Design review: a minibinder against a MaoC-like domain protein from Floricoccus

Phe58 is the most distinctive residue of this site: an aromatic side chain on an exposed target strand whose backbone is free to pair with a partner. Beside that strand (Ser52 to Phe58) lies a helix carrying Met34, Met37, Ala38 and Glu41, and further off a greasy patch formed by Phe15, Leu17 and Ile18. The target is a MaoC-like domain-containing protein from Floricoccus, and the sequence used may be one domain of it. The 77-residue starting binder laid its own strand 2 along the target strand and set helices 1 and 2 over the rest. All structures here are models, and whether a substitution helped, hurt or did nothing was likewise judged by computation, not by experiment.

Target: MIEEIIFSSSDLEKFRLISGDNNSVHDTGLVFGMLIMARIEGILSNKGIKFSEIEYRFLKPLYTEHTATLKIYDSKSFSLFLDAELIGEGEYND
Starting binder: SPESPSALRERAARMRAERRRFFERFGLDDIDVSAYVEGGVIVLRLPVKDEDEQEKVMSAFKELYRLLSDDDFEALR

Here is the predicted structure of the unmutated complex.
Amino acid sequence: MIEEIIFSSSDLEKFRLISGDNNSVHDTGLVFGMLIMARIEGILSNKGIKFSEIEYRFLKPLYTEHTATLKIYDSKSFSLFLDAELIGEGEYND
Amino acid sequence: SPESPSALRERAARMRAERRRFFERFGLDDIDVSAYVEGGVIVLRLPVKDEDEQEKVMSAFKELYRLLSDDDFEALR
Repeated sequence: MIEEIIFSSSDLEKFRLISGDNNSVHDTGLVFGMLIMARIEGILSNKGIKFSEIEYRFLKPLYTEHTATLKIYDSKSFSLFLDAELIGEGEYND
Repeated sequence: SPESPSALRERAARMRAERRRFFERFGLDDIDVSAYVEGGVIVLRLPVKDEDEQEKVMSAFKELYRLLSDDDFEALR
């Protein structure tokens, strides 16, 4: 299963309001790690996938307006790519 | 370029605080949030202890996803 993930500066502003996280490191467009993980978890949920544990490893940063590709595998693992570059990966258990 | 081990641990601690604050906003004060450094990278884990907690967590993430898609979100500032 393949999904595209992109965040805007507006998405980061909305997340600041929802989470209360006002750390200035994200003023550069650096996407919150929690927001990336929440988007992945929301995609899994919309597909009816339940989990007793989920894990995500941050390999490289993601910035606003860059389109990432989420690949979800039958092995209950997933990878996040920016073009051909692996920027994150993880797995879940049901 | 690689971050120092102490910079990575500081960033992991910040990310854990982000997750705790998010869940607190959705009434999930007692959920087991985890963020740590392993193998030179930051790892986020969310163990979900039972089906009731899983439903609450999934509901929180669905609500976040809905809010991020809401054209009227600016009114919540």

Each round put its substitutions into the template, meaning the best design so far. The first template was the starting binder.

In round 1, with p.Phe23Trp and p.Lys62Leu present, binding to the target was predicted to be greatly diminished, and the template stayed as it was. Phe23, on helix 1, had made no steady contact with the target, while Lys62, on helix 2, had rested against target Ser45. The model gave no dependable placement for the changed binder, so its contacts cannot explain the drop or divide the blame.

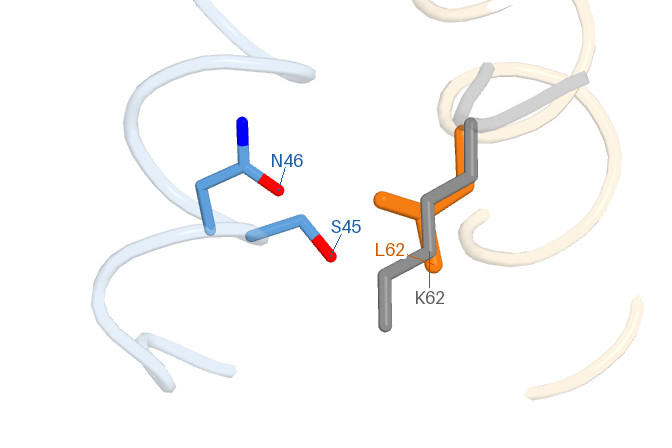
Close-up of p.Lys62Leu near target Ser45 and Asn46, with the old side chain in gray, the new one in orange and the target's residues in blue. The close-ups each come from a single predicted structure, whose polar contacts are dashed; only those that persist from model to model count as bonds in the text.

In round 2, introducing p.Glu18Leu, p.Arg19Val and p.Leu68Asp into the binder decreased its predicted affinity for the target, and the template was kept. On helix 1, Leu18 still touched target Asp21, near which Glu18 had placed a like charge, but Val19 kept only Met34 of the Met34 and Met37 pair that Arg19 had covered. On helix 2, Leu68 had lain against target Asp11 and Lys14, with a backbone hydrogen bond to Lys14; Asp68 held neither. Trading a greasy side chain for a small charged one probably cost that anchor, though three changes came together.

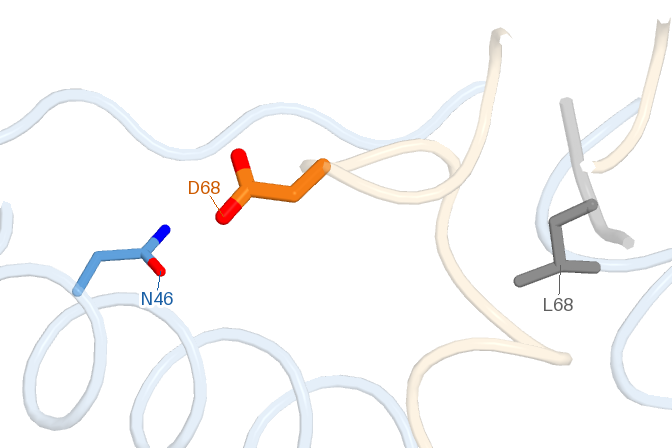
Close-up of p.Leu68Asp, the old binder laid onto the new pose, with target Asn46 drawn.

In round 3, after p.Arg21Ala, p.Phe22Pro and p.Gln54Arg, the binder was predicted to hold on to the target far more loosely than the template did, so none was carried forward. Arg21 had only grazed the target's Ser19 to Asp21 loop. Phe22 had covered Ile18 and Met34, and Gln54, on helix 2, had touched Lys50 and hydrogen-bonded to the backbone of Phe51. No trustworthy pose emerged. Proline tends to break helices, which may be why, but the round cannot isolate it.

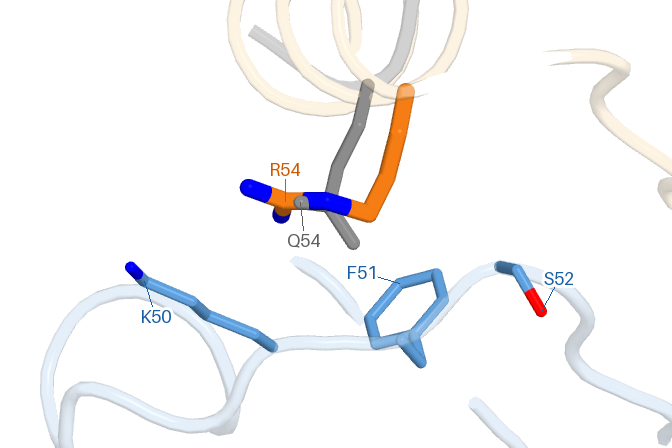
Close-up of p.Gln54Arg with target Lys50, Phe51 and Ser52.

In round 4, p.Arg45Ser, p.Glu51Asp and p.Arg77Tyr together seemed to diminish predicted affinity, and the template stood. Arg45, on strand 2, had formed a salt bridge with target Glu53; Ser45 merely grazed that stretch. Residue 51 had no steady target contact before or after. Tyr77, in the C-terminal loop, kept touching Leu17 and added a hydrogen bond to its backbone. The lost charge pairing is the likeliest cause, since serine cannot replace it.

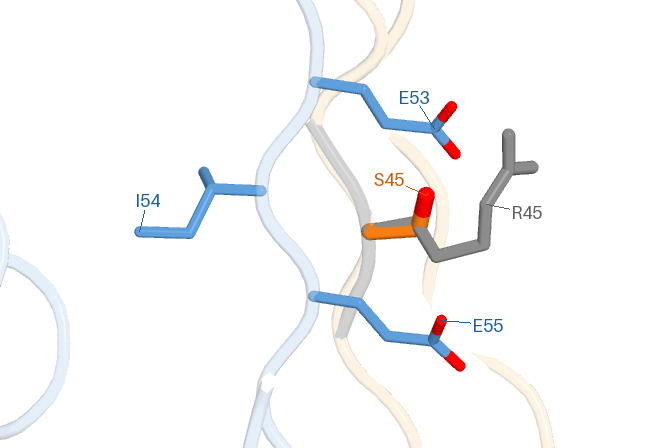
Close-up of p.Arg45Ser with target Glu53, Ile54 and Glu55.

In round 5, engineered into the template, p.Arg19Phe and p.Tyr65Phe tightened predicted binding to the target by a large margin, and both were carried forward. Phe19 kept the contacts with Met34 and Met37 and added Gly33. On helix 2, Phe65 kept Arg39, which Tyr65 had touched, and reached Ala38 as well. A greasy ring in place of a charged chain probably suits the methionines better, but the two substitutions share the credit.

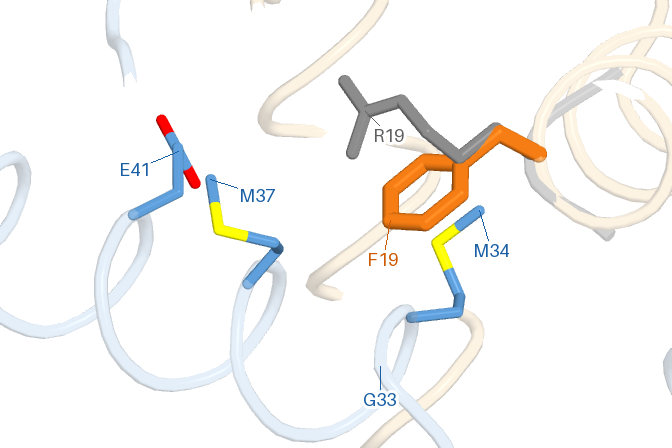
Close-up of p.Arg19Phe with target Gly33, Met34, Met37 and Glu41.

In round 6, with p.Phe19Gln, p.Val43Gln and p.Pro47Tyr present, predicted binding to the target appeared diminished, and the template was unchanged. Gln19 kept Met34 but lost Gly33 and Met37. On strand 2, Gln43 kept Arg57 but lost Glu55, while Tyr47 gained a firmer contact with Ser52. Polar glutamine is probably a poor match for the methionine surface, though the effect of each change cannot be separated.

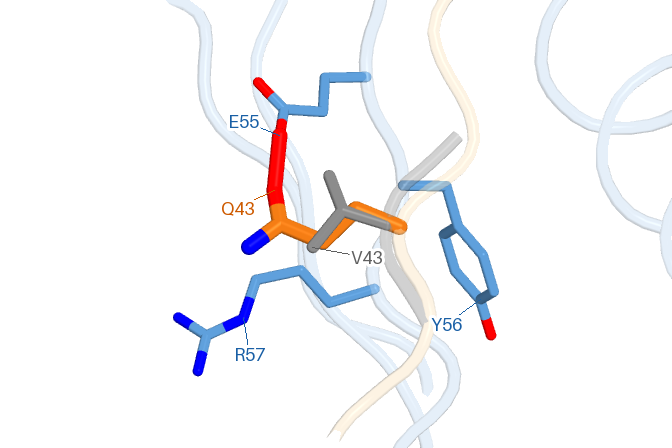
Close-up of p.Val43Gln with target Glu55, Tyr56 and Arg57.

In round 7, introducing p.Glu18Gln, p.Phe61Ile and p.Phe65Leu into the binder increased its predicted affinity for the target, and the trio joined the template. Gln18 still touched Asp21. On helix 2, Ile61 gave up Met34 but kept Ala38 and Glu41, and Leu65 kept both Ala38 and Arg39. Removing a negative charge from beside Asp21 plausibly helped; the contacts do not show how much the two helix 2 changes added.

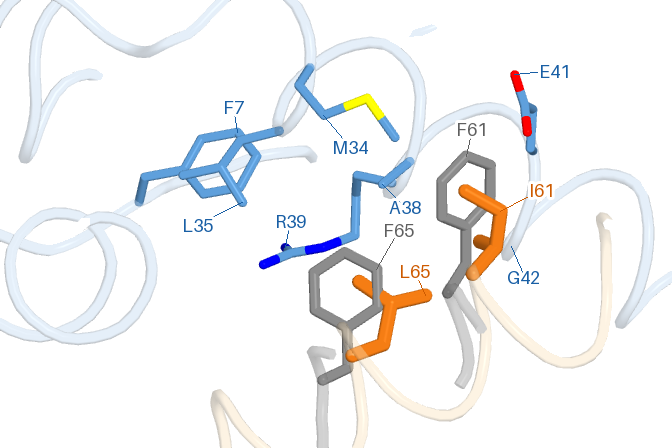
Close-up of p.Phe61Ile and p.Phe65Leu with target Phe7, Met34, Leu35, Ala38, Arg39, Glu41 and Gly42.

In round 8, after p.Arg25Glu and p.Leu44Ala, the binder was predicted to hold on to the target about as tightly as the template did, and the template was retained. Arg25, on helix 1, had hydrogen-bonded to the backbone of target Ile18 and Ser19; Glu25 only grazed Ile18. On strand 2, Ala44 kept its contact with Met37 and its backbone pairing with Tyr56. Arg21 gained a hydrogen bond to the backbone of Ser19, which may have offset part of the loss.

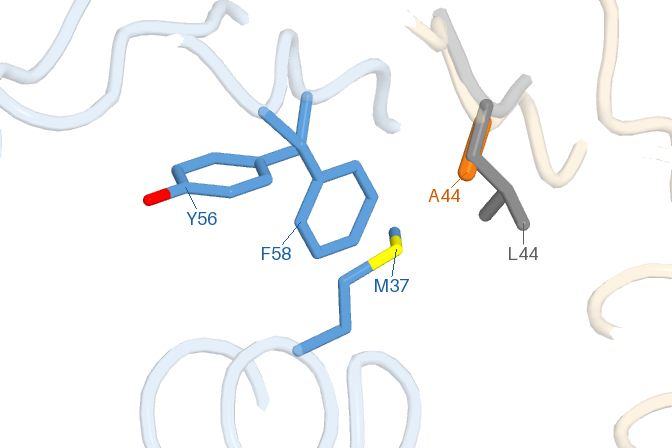
Close-up of p.Leu44Ala with target Met37, Tyr56 and Phe58.

In round 9, p.Phe22Leu and p.Phe23Asp seemed to diminish predicted affinity severely, and neither was kept. Both phenylalanines had touched target Met34 from helix 1. Leu22 turned instead to Phe15 and Ile18, and Asp23 made no steady contact. A charged side chain is a poor substitute for a ring beside methionine, a likely part of the loss, although the pair was not separated.

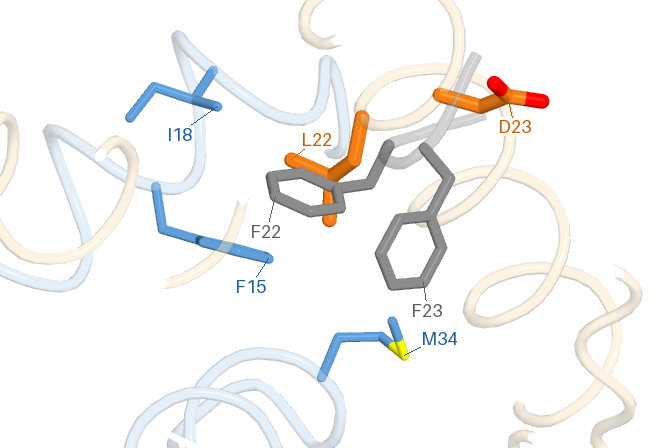
Close-up of p.Phe22Leu and p.Phe23Asp with target Phe15, Ile18 and Met34.

In round 10, engineered into the template, p.Ile42Phe, p.Leu44Ala and p.Glu51Gln greatly loosened predicted binding to the target, and the template stayed. On strand 2, Phe42 kept its backbone pairing with Phe58 and added side-chain contact, and Ala44 kept its contacts. Gln51, on helix 2, lost the salt bridge that Glu51 had made with target Lys50. Losing that charge pair may have contributed, but it hardly explains so large a drop.

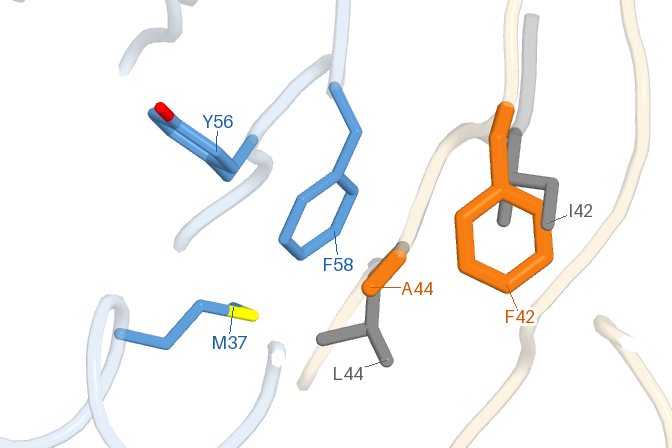
Close-up of p.Leu44Ala and p.Ile42Phe with target Met37, Tyr56 and Phe58.

In round 11, with p.Val48Ala and p.Leu65Ile present, predicted binding to the target appeared strongly diminished, and the template was kept. Ala48, in the loop after strand 2, preserved the backbone hydrogen bond to Ser52 but lost the side-chain contact. Ile65 only grazed Ala38 and Gly42, where Leu65 had rested firmly on Ala38 and Arg39. The smaller side chain at 48 and the differently branched one at 65 probably both filled their places less well.

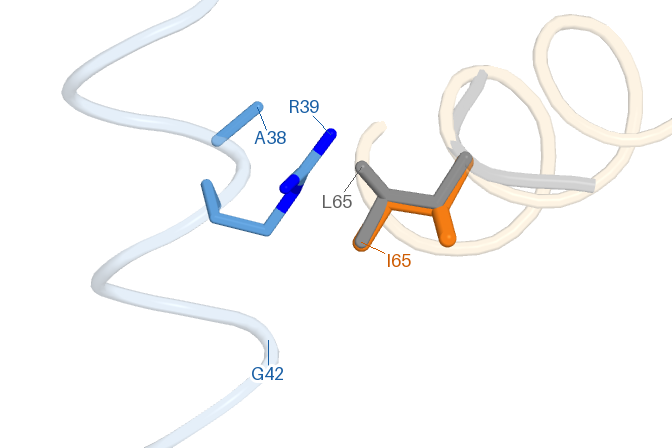
Close-up of p.Leu65Ile with target Ala38, Arg39 and Gly42.

In round 12, introducing p.Val48Tyr and p.Gln54Phe into the binder increased its predicted affinity for the target, and both entered the template. Tyr48 kept the backbone bond to Ser52, gained a hydrogen bond to Glu41 and lay against Glu41 and Phe51. Phe54 kept Lys50 and added Phe51. Two aromatic side chains beside Phe51 plausibly buried more greasy surface, a gain that cannot be assigned to either alone.

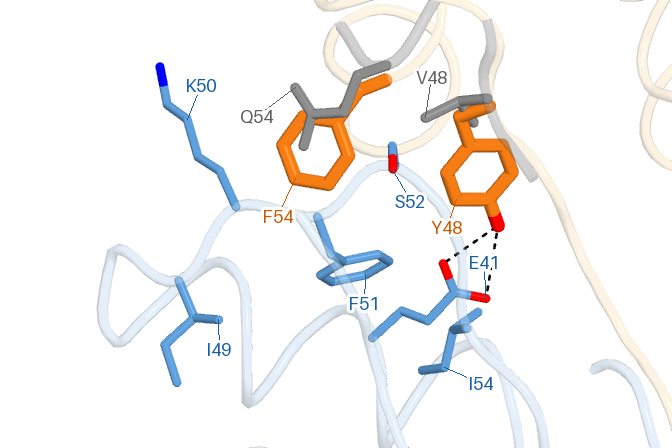
Close-up of p.Val48Tyr and p.Gln54Phe with target Glu41, Ile49, Lys50, Phe51, Ser52 and Ile54.

In round 13, after p.Ile42Tyr and p.Leu44Phe, the binder was predicted to hold on to the target far more loosely than the template did, and neither was adopted. Both residues kept their backbone pairing. Tyr42 gained side-chain contact with Phe58, whereas Phe44 lost it and kept Met37. Elsewhere, Leu46 let go of Ile54 and Tyr48 of Glu41. Two larger rings on one short strand may have been too bulky for a close fit.

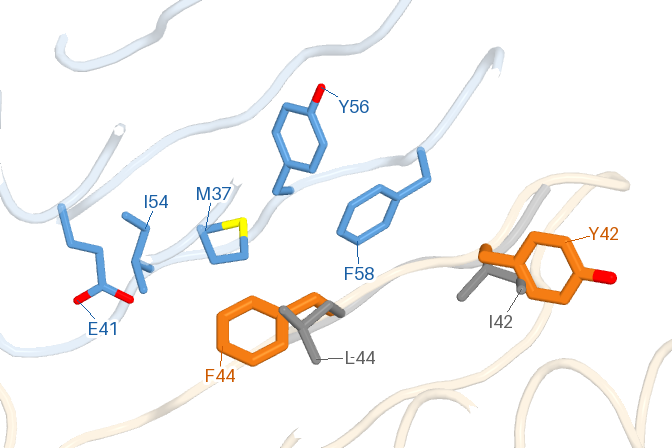
Close-up of p.Leu44Phe and p.Ile42Tyr with target Met37, Glu41, Ile54, Tyr56 and Phe58.

In round 14, p.Leu44Glu, p.Met58Trp and p.Arg77Thr seemed to diminish predicted affinity sharply, and the template was unchanged. Glu44 touched the same Met37 and Phe58 as Leu44 had. Trp58, on helix 2, kept Glu41 and Ser45, adding Gly42 and a hydrogen bond to Ser45. Thr77 lost only a glancing contact with Leu17. Contact lists alone would not foretell this; a charge set among greasy residues is the likeliest culprit.

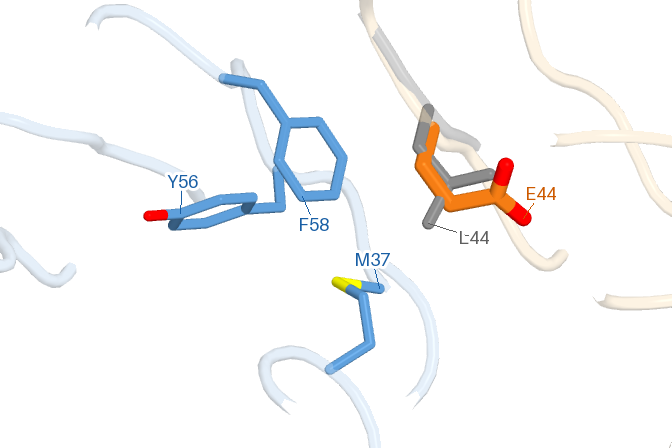
Close-up of p.Leu44Glu with target Met37, Tyr56 and Phe58.

In round 15, engineered into the template, p.Met15Ile and p.Leu64Phe preserved predicted binding to the target, and the template was retained. Ile15, on helix 1, still touched Phe58. Phe64, on helix 2, kept Phe15 and Ile18 and reached Leu35 and Ala38. Tyr48, however, lost its contact with Glu41, which may have offset the extra reach.

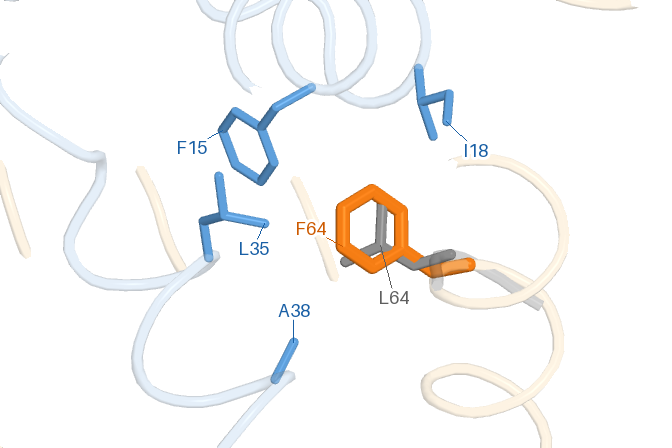
Close-up of p.Leu64Phe with target Phe15, Ile18, Leu35 and Ala38.

In round 16, with p.Met15Ile and p.Phe73Leu present, predicted binding to the target appeared unaffected, and the template stood. Ile15 again kept Phe58. On helix 3, Leu73 held Lys14 and Ile18 but gave up Leu17. Both swaps exchanged one greasy side chain for another, which probably explains the small effect.

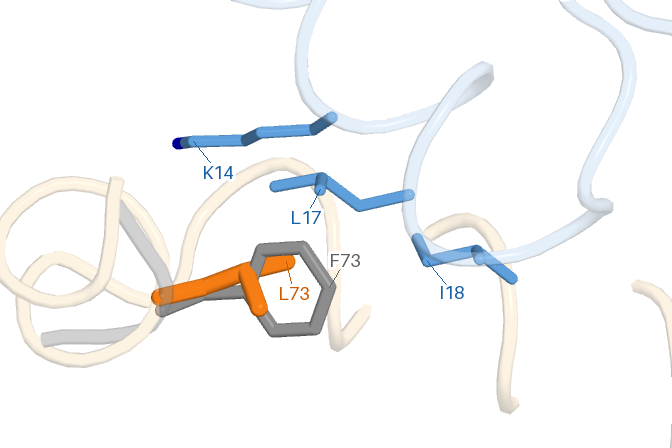
Close-up of p.Phe73Leu with target Lys14, Leu17 and Ile18.

In round 17, introducing p.Leu44Ala and p.Leu46Asp into the binder decreased its predicted affinity for the target, and the template was kept. Ala44 again held Met37, Phe58 and the pairing with Tyr56. Asp46 kept its backbone bond to Ile54 but lost the side-chain contact and sat near Glu41. Repulsion between those like charges probably contributed.

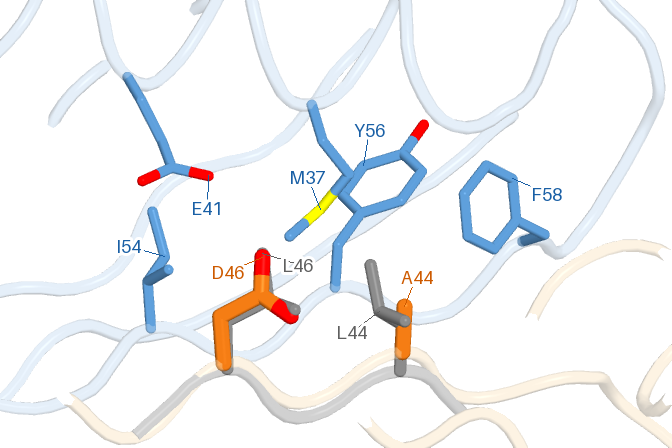
Close-up of p.Leu44Ala and p.Leu46Asp with target Met37, Glu41, Ile54, Tyr56 and Phe58.

The best design overall was therefore the template set in round 12, predicted to bind far better than the starting binder. It carried Gln18, Phe19, Tyr48, Phe54, Ile61 and Leu65.

Final binder: SPESPSALRERAARMRAQFRRFFERFGLDDIDVSAYVEGGVIVLRLPYKDEDEFEKVMSAIKELLRLLSDDDFEALR

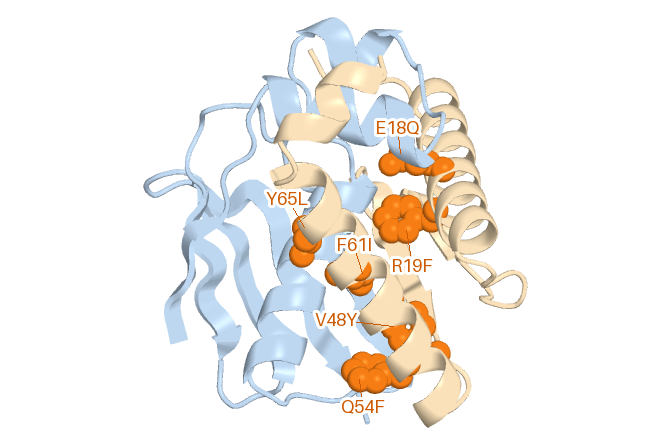
The whole final complex, with the target in pale blue, the binder in pale orange and the side chains that differ from the start as orange spheres.

The predictions favor a binder that pairs strand 2 with the target's Ile54 to Phe58 and keeps compact greasy side chains along it. Leucine served best at 44: phenylalanine and glutamate came with large losses, and alanine ranged from neutral to badly worse depending on its companions. Leucine is also favored at 46, where aspartate fared worse, and isoleucine at 42, where both aromatic replacements sat in failing combinations. Arg45 is worth keeping opposite Glu53.

On helix 1, position 19 wants a large greasy side chain over Met34 and Met37; valine and glutamine both appeared in weaker designs. Phenylalanine is the safer choice at 22 and 23, since no replacement tried there came through well. Near Asp21, neutral Gln18 looks preferable to glutamate.

On helix 2 and the loop before it, the predictions favor Tyr48 by Glu41 and Phe51, Phe54 by Lys50 and Phe51, Leu65 over Ala38, and Leu68 near Lys14. Glu51 can pair with Lys50, so its charge is worth preserving. Positions 15, 64 and 73 tolerated other greasy residues. The main things to avoid are negative charges facing Asp21, Glu41 or the greasy strand, and proline within helix 1. Most of these lessons come from substitutions made together, so they are best treated as leads to test one at a time.